# Fitting a minibinder to a phage tail assembly chaperone

An exposed β-strand beside a helix poses a mixed chemical problem. The strand's backbone needs well-aligned hydrogen-bond partners, while the surrounding side chains range from charged to greasy. This site on a phage tail assembly chaperone protein asked an 85-residue minibinder to accommodate them all.

Target sequence: MTTFDWKILEISADGDLITHAKYHVTAEADTGEKVETEGNWWFSDKILKKPFAEITEADVALWIENETTQNGVNLIKSRLEEQLASLQGNGVVVAPWLPQKFVPKV

Starting binder sequence: QKYKEKYPEPKIRNFEIEVPGYGPLVDAEWEIDEDGEIEIEAIYPSGQEGYGIDKNGNPKLVPVSEEEFEYLFPYVLAEVERRLQ

Predicted starting complex, target first:
Amino acid sequence: MTTFDWKILEISADGDLITHAKYHVTAEADTGEKVETEGNWWFSDKILKKPFAEITEADVALWIENETTQNGVNLIKSRLEEQLASLQGNGVVVAPWLPQKFVPKV
Amino acid sequence: QKYKEKYPEPKIRNFEIEVPGYGPLVDAEWEIDEDGEIEIEAIYPSGQEGYGIDKNGNPKLVPVSEEEFEYLFPYVLAEVERRLQ
Repeated sequence: MTTFDWKILEISADGDLITHAKYHVTAEADTGEKVETEGNWWFSDKILKKPFAEITEADVALWIENETTQNGVNLIKSRLEEQLASLQGNGVVVAPWLPQKFVPKV
Repeated sequence: QKYKEKYPEPKIRNFEIEVPGYGPLVDAEWEIDEDGEIEIEAIYPSGQEGYGIDKNGNPKLVPVSEEEFEYLFPYVLAEVERRLQ
């Protein structure tokens, strides 16, 4: 199970309307490997989902996540999961055309 | 090793940077290698622009060309060094 930790490092606004956020996301695997990214997101629509003074870091992170998700796939998280898989190495499996006599002890 | 003590475990790190003479933001993937040295693993166009789609229809970052990598590399390396100070 991958855990994601979001930080919002900077925001920009036009009046009370957030226009941009600089984010930092750390993904951690159950096995302890970590990857991180810092990126920028410019919101295409004005963000008027709540009064500016009530906006939290979690709100902004959720709004970025929602805008970067398409068809149930999040661009930012998917990339971090691929990088985590690279660090863990793909599991070694016995090829299907070989005898299954050798099975790694689990 | 210059950076290994500060970064003892393998950890992939990414950041976006604006490079002089290059129009859009780029995304740099880097790490500290086994010898404790900076390794620039890849440079991509910024993820927000979504330059690639994989065989399943999901967004996929496509690396910049080799010519673009050569141009961007010194700028990316300098930024990594700045961050490690």

All structures and binding outcomes here were computed, not measured.

In the starting model, the binder's first strand paired with the target's strand at Glu36 and Glu38. Binder side chains also reached the target's helix at Leu75, Arg79, Gln83 and Leu87. Each mutant was made from the current lead, the best design up to that point, and compared with it.

## 1. Glu29Tyr

Glu29Tyr, in the binder's second strand, was predicted to destabilize the complex severely. The glutamate had only grazed target Arg79 and Gln83, and the mutant could not be placed reliably. An aromatic ring may be too bulky for this polar spot.

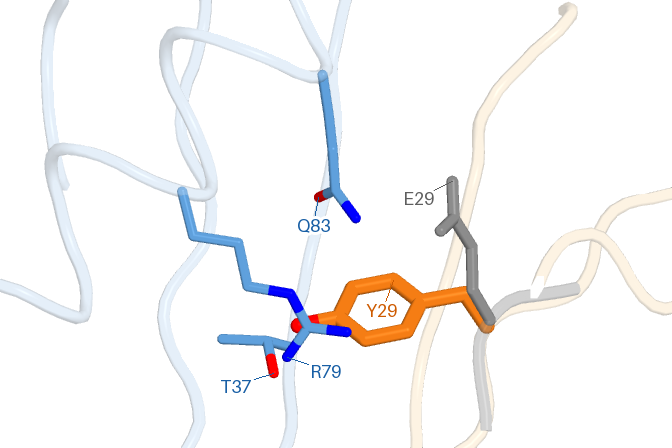
Glu29Tyr overlaid on the earlier pose, with the old side chain gray, the new one orange and target Thr37, Arg79 and Gln83 blue. Each close-up shows one of several predicted models, with close polar atoms joined by dashes; the text counts only contacts that most of the models share.

## 2. Phe15Asn

With Phe15Asn in its first strand, the binder was predicted to bind far worse. Phe15 had made only glancing contact with target Glu38, yet no convincing complex emerged without it. The ring may support the binder's own fold in a way that a small polar group cannot.

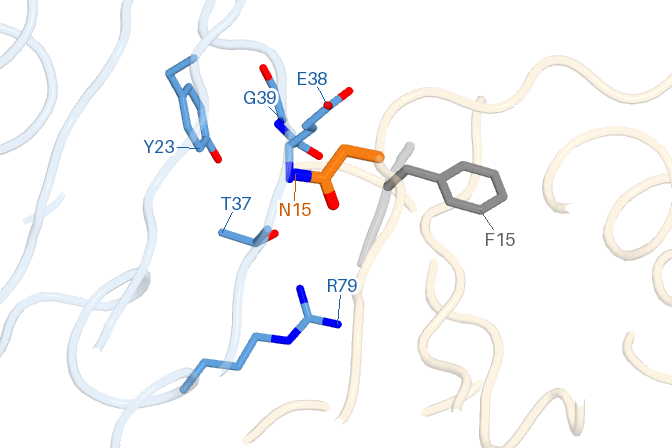
Phe15Asn overlaid on the earlier pose, near target Tyr23, Glu38 and Arg79.

## 3. Lys11Met

The loop substitution Lys11Met was predicted to stabilize the complex, and this mutant became the current lead. Lysine had rested against target Lys34 and Glu36, forming a salt bridge with the latter. Methionine gave up the bridge but kept both neighbors and added Val35. Its flexible, nonpolar chain probably suited the valine, and it removed a positive charge beside Lys34.

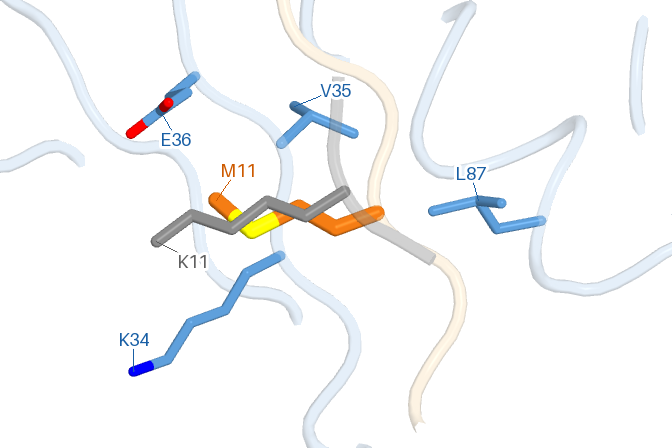
Lys11Met beside target Lys34, Val35, Glu36 and Leu87.

## 4. Pro59Glu

Pro59Glu, in the fifth strand, left predicted binding about the same and was not kept. Proline had leaned on target Leu75, whereas glutamate only brushed Leu75 and Gln70. That particular nonpolar contact apparently contributed little.

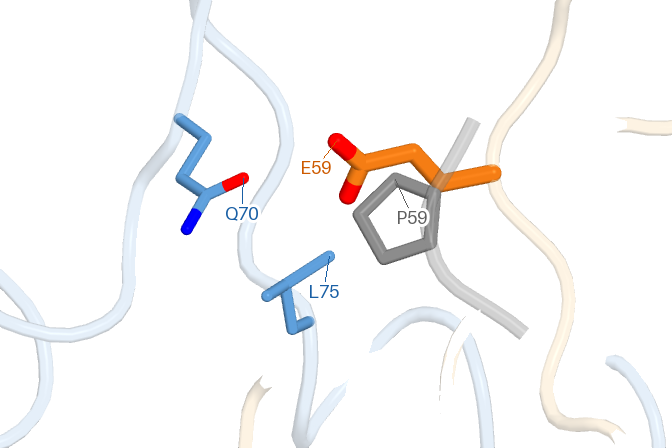
Pro59Glu with target Gln70 and Leu75.

## 5. Phe69Asp

In the binder's helix, Phe69Asp was predicted to make little difference, so the current lead stood. Neither residue held a steady contact with the target, which may be why so drastic a chemical change was tolerated.

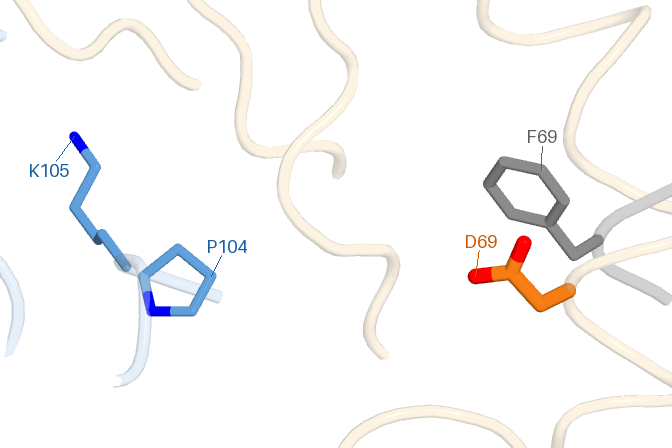
Phe69Asp with target Pro104 and Lys105.

## 6. Glu16Ile

The first-strand mutant Glu16Ile was predicted to bind much worse. Glutamate had paired backbone to backbone with target Glu38, lain against Gly39, and hydrogen-bonded to both the backbone and side chain of Asn40. Isoleucine retained only the Gly39 contact. Its hydrocarbon side chain cannot form hydrogen bonds, and losing them probably loosened this end of the strand pairing.

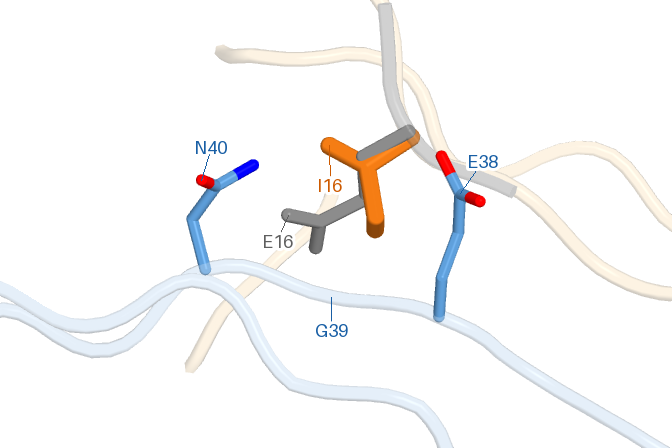
Glu16Ile beside target Glu38, Gly39 and Asn40.

## 7. Phe69Glu

Phe69Glu was predicted neither to stabilize nor to destabilize the complex appreciably, and was set aside. Like phenylalanine and aspartate at this helix position, glutamate found no lasting partner on the target.

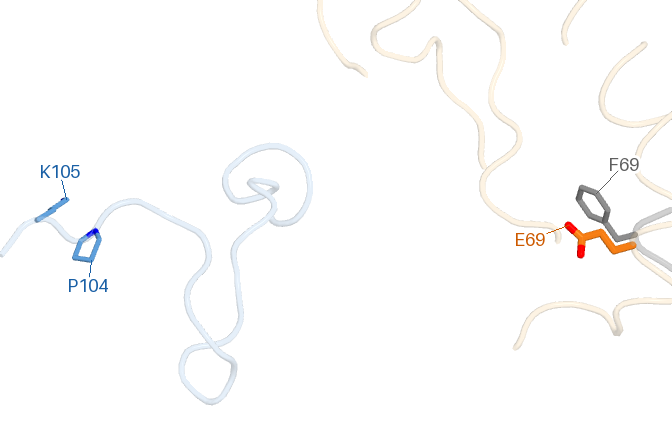
Phe69Glu with target Pro104 and Lys105.

## 8. Phe15Gln

Back in the first strand, Phe15Gln was predicted to destabilize the complex greatly, leaving no dependable binding arrangement. Phe15's faint contact with target Glu38 hardly explains that. With two amides of different lengths faring alike, the position seemed to need hydrophobic bulk, perhaps to hold the strand in shape.

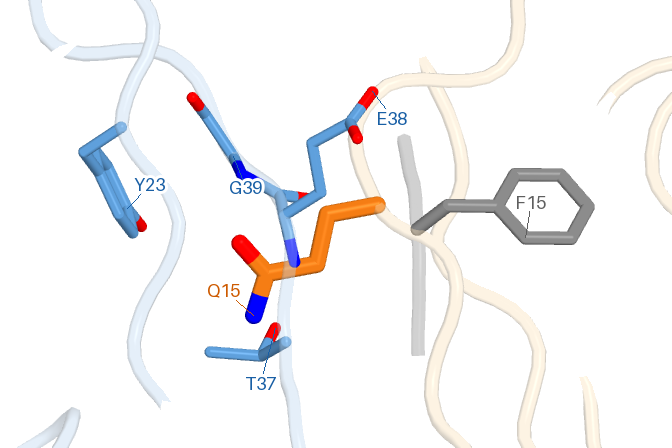
Phe15Gln overlaid on the earlier pose, near target Tyr23, Thr37, Glu38 and Gly39.

## 9. Met11Arg

The loop mutant Met11Arg was predicted to bind far worse. Methionine had lain along target Lys34, Val35 and Glu36, but with arginine the binder's placement became uncertain. Charge alone is an unlikely cause, since the starting design docked with lysine here. Arginine's broad, strongly hydrated guanidinium group may have fitted poorly where slimmer chains could lie.

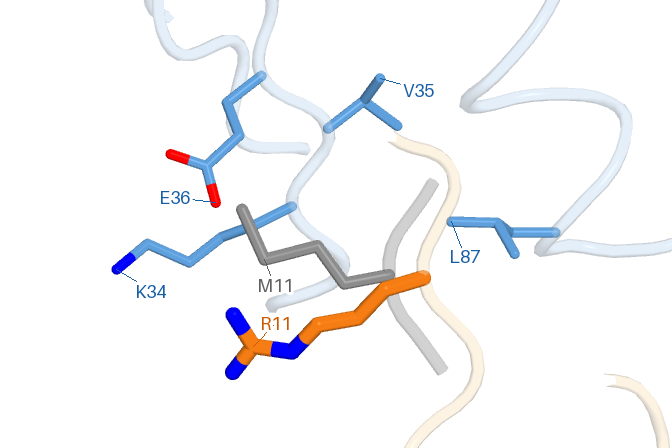
Met11Arg with target Lys34, Val35, Glu36 and Leu87.

## 10. Glu29His

Glu29His, in the second strand, was predicted to destabilize the complex sharply. In the current lead, Glu29 hydrogen-bonded to target Gln83. Histidine merely skimmed Gln83 and Arg79, and binder Pro59 lost its packing against target Leu75. Both rings tried here fared badly, suggesting a preference for a flexible, acidic hydrogen-bond acceptor.

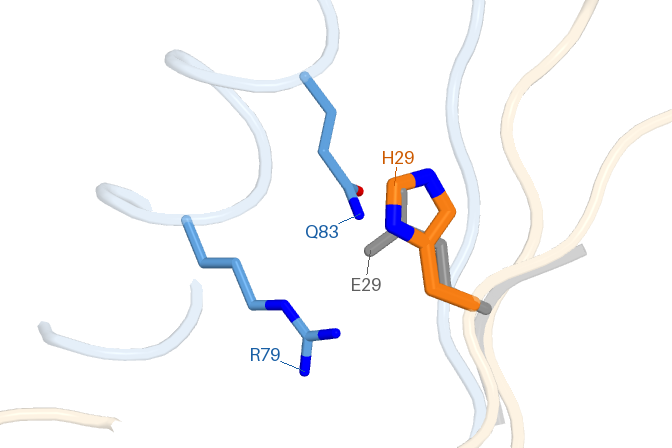
Glu29His beside target Arg79 and Gln83.

## 11. Arg83Ser

Carrying Arg83Ser near the end of its helix, the binder was predicted to bind much worse. The arginine had formed a salt bridge with target Glu38, and the mutant had no well-defined docking position. Short, neutral serine cannot replace that bridge, which may have anchored the binder's helix to the target's strand.

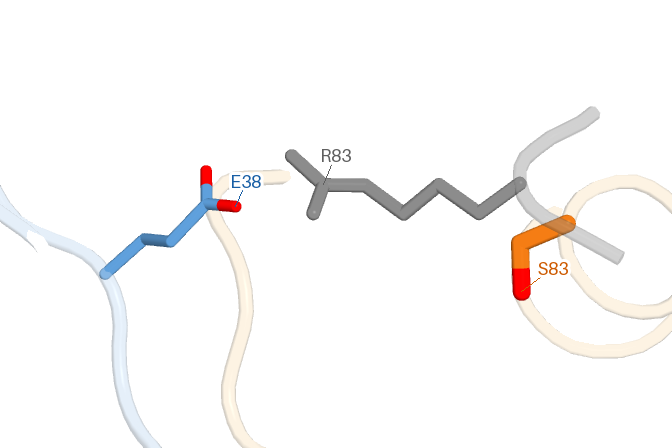
Binder Arg83Ser with target Glu38.

## 12. Asn14Gln

Asn14Gln, in the first strand, was predicted to destabilize the complex severely. Asn14 had paired with the backbone of target Glu36 and Glu38 and nestled against Thr37 and Arg79. Its side chain also hydrogen-bonded to Arg79, Gln83 and the Glu36 backbone. Glutamine yielded no trustworthy model of the complex. It carries the same amide, but an extra methylene probably pushed that group out of register with its partners.

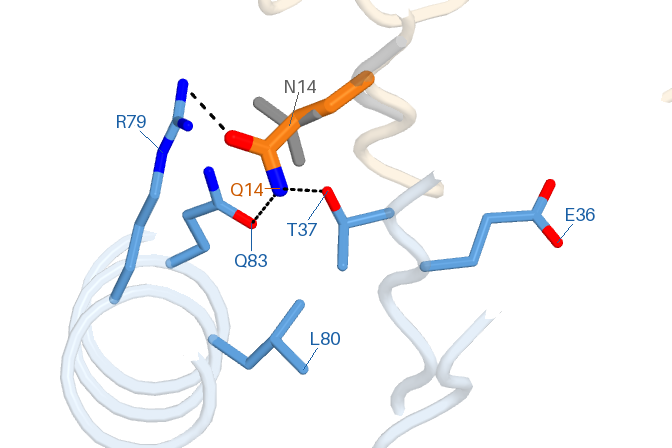
Asn14Gln among target Glu36, Thr37, Arg79 and Gln83.

## 13. Glu41Lys

The third-strand mutant Glu41Lys was predicted to bind better and became the current lead, retaining Met11. Neither glutamate nor lysine touched the target consistently, so direct contacts do not explain the gain. Reversing a charge may have eased repulsion within the acidic binder or with the target.

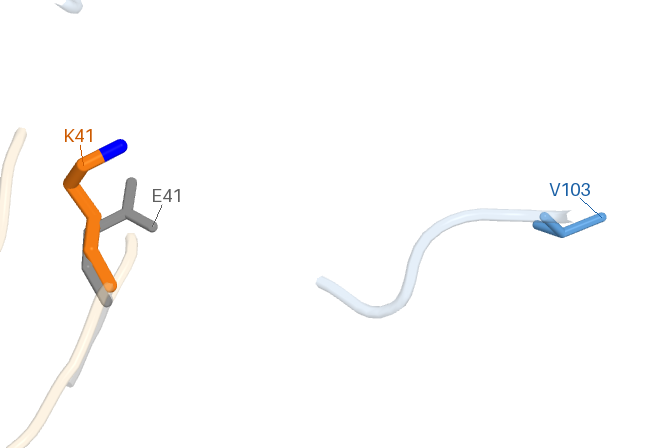
Glu41Lys with target Val103.

## 14. Tyr51Asn

Predicted binding was essentially unchanged by the loop substitution Tyr51Asn, which was not carried forward. Tyrosine had packed against target Leu75 and hydrogen-bonded to its backbone, while asparagine made no persistent contact. The binder also shifted, and its Asn14 stopped packing against target Arg79. The lost contacts were apparently dispensable, or offset by the new position.

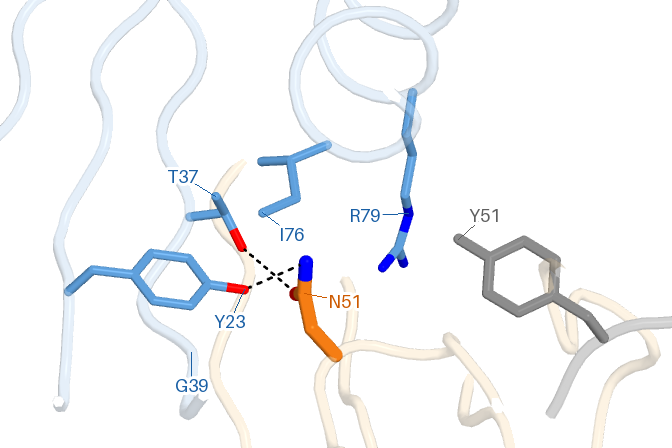
Tyr51Asn with the old binder overlaid on the new pose, near target Tyr23, Ile76 and Arg79.

## 15. Asp27Thr

Asp27Thr, in the second strand, was predicted to destabilize the complex. Aspartate had formed a salt bridge with target Arg79, and neutral threonine offered no replacement. Binder Asn14 also lost its hydrogen bond and packing with Arg79, suggesting that the aspartate had held the arginine in place for it.

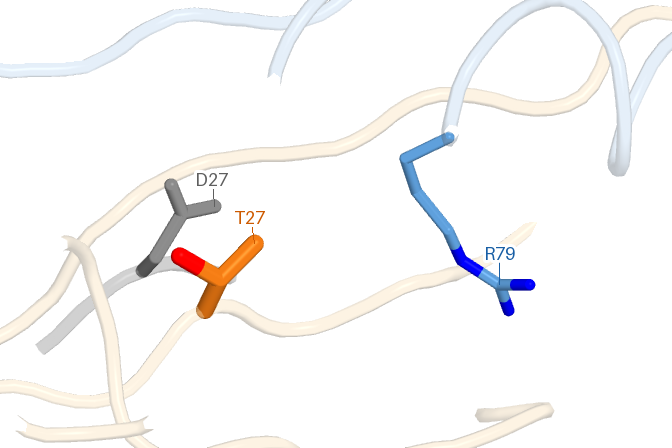
Asp27Thr beside target Arg79.

## 16. Glu9Trp

The loop mutant Glu9Trp was predicted to bind worse. Neither residue engaged the target steadily, and binder Pro10 even gained packing against target Leu87, so the contacts leave the result unexplained. Trading a charge for a large ring with no partner may have been costly.

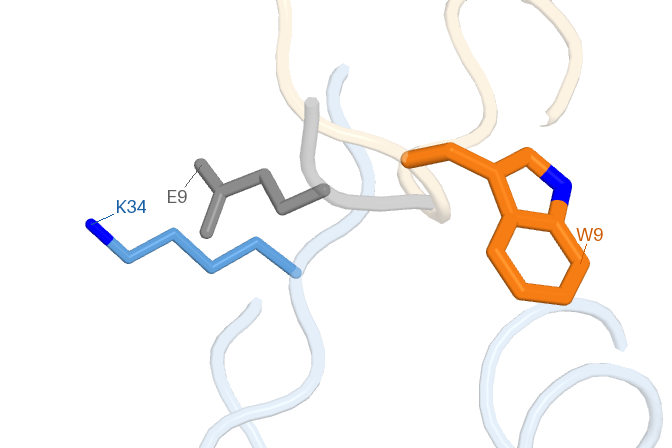
Glu9Trp with target Lys34.

## 17. Glu66Asn

With Glu66Asn in its helix, the binder was predicted to bind about as well as before, and the current lead remained. Neither side chain had a regular partner on the target, so this charge seemed to matter little.

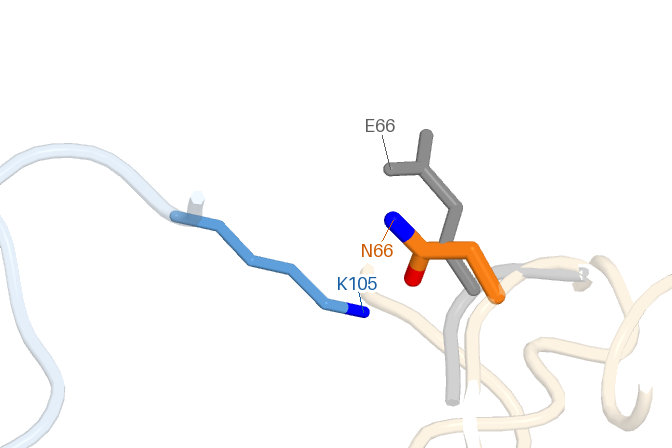
Glu66Asn with target Lys105.

## 18. Gly47Pro

The loop substitution Gly47Pro was predicted to stabilize the complex and was kept. Glycine had made no lasting contact, whereas proline's nonpolar ring settled against target Leu75. The binder shifted, its Glu29 gained packing against target Gln83, and its Gln48 met target Trp41 and hydrogen-bonded to the Trp42 backbone. Proline may have helped both by covering the leucine and by stiffening the loop.

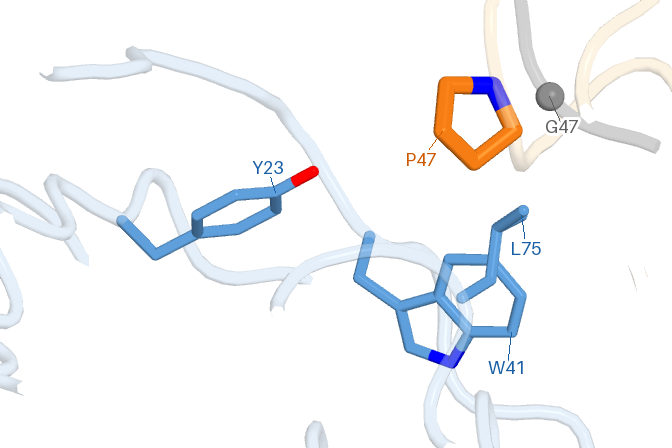
Gly47Pro with target Tyr23, Trp41 and Leu75.

## What this target wants from a binder

The best design overall carried Lys11Met + Glu41Lys + Gly47Pro and was predicted to bind far better than the start, with a confidently modelled interface.

Final binder sequence: QKYKEKYPEPMIRNFEIEVPGYGPLVDAEWEIDEDGEIEIKAIYPSPQEGYGIDKNGNPKLVPVSEEEFEYLFPYVLAEVERRLQ

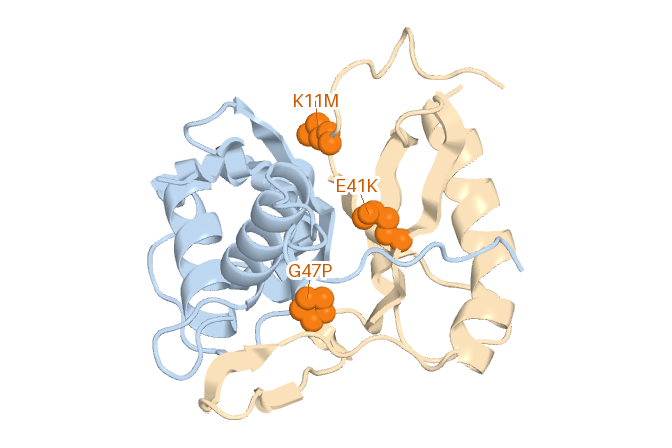
The final complex, with the target pale blue, the binder pale orange and side chains that differ from the start as orange spheres.

The predictions favored a binder strand paired along the target's strand and secured by precise polar side chains: asparagine at binder position 14, linking the target's strand and helix, and glutamate at 16, reaching target Asn40. Around these they favored complementary partners, with binder Asp27 facing target Arg79, binder Glu29 facing target Gln83, and binder Arg83 facing target Glu38.

Nonpolar packing was preferred in two binder loops, with methionine at 11 against target Val35 and proline at 47 against target Leu75. Phenylalanine at 15 and lysine at 41 were also favored despite little or no direct contact, while binder positions 51, 59, 66 and 69 tolerated the substitutions tried.

The predictions argued against rings at binder position 29, amides at 15, arginine at 11 and tryptophan at 9. They also disfavored removing the polar partners at 16, 27 or 83, or lengthening Asn14 by even one carbon.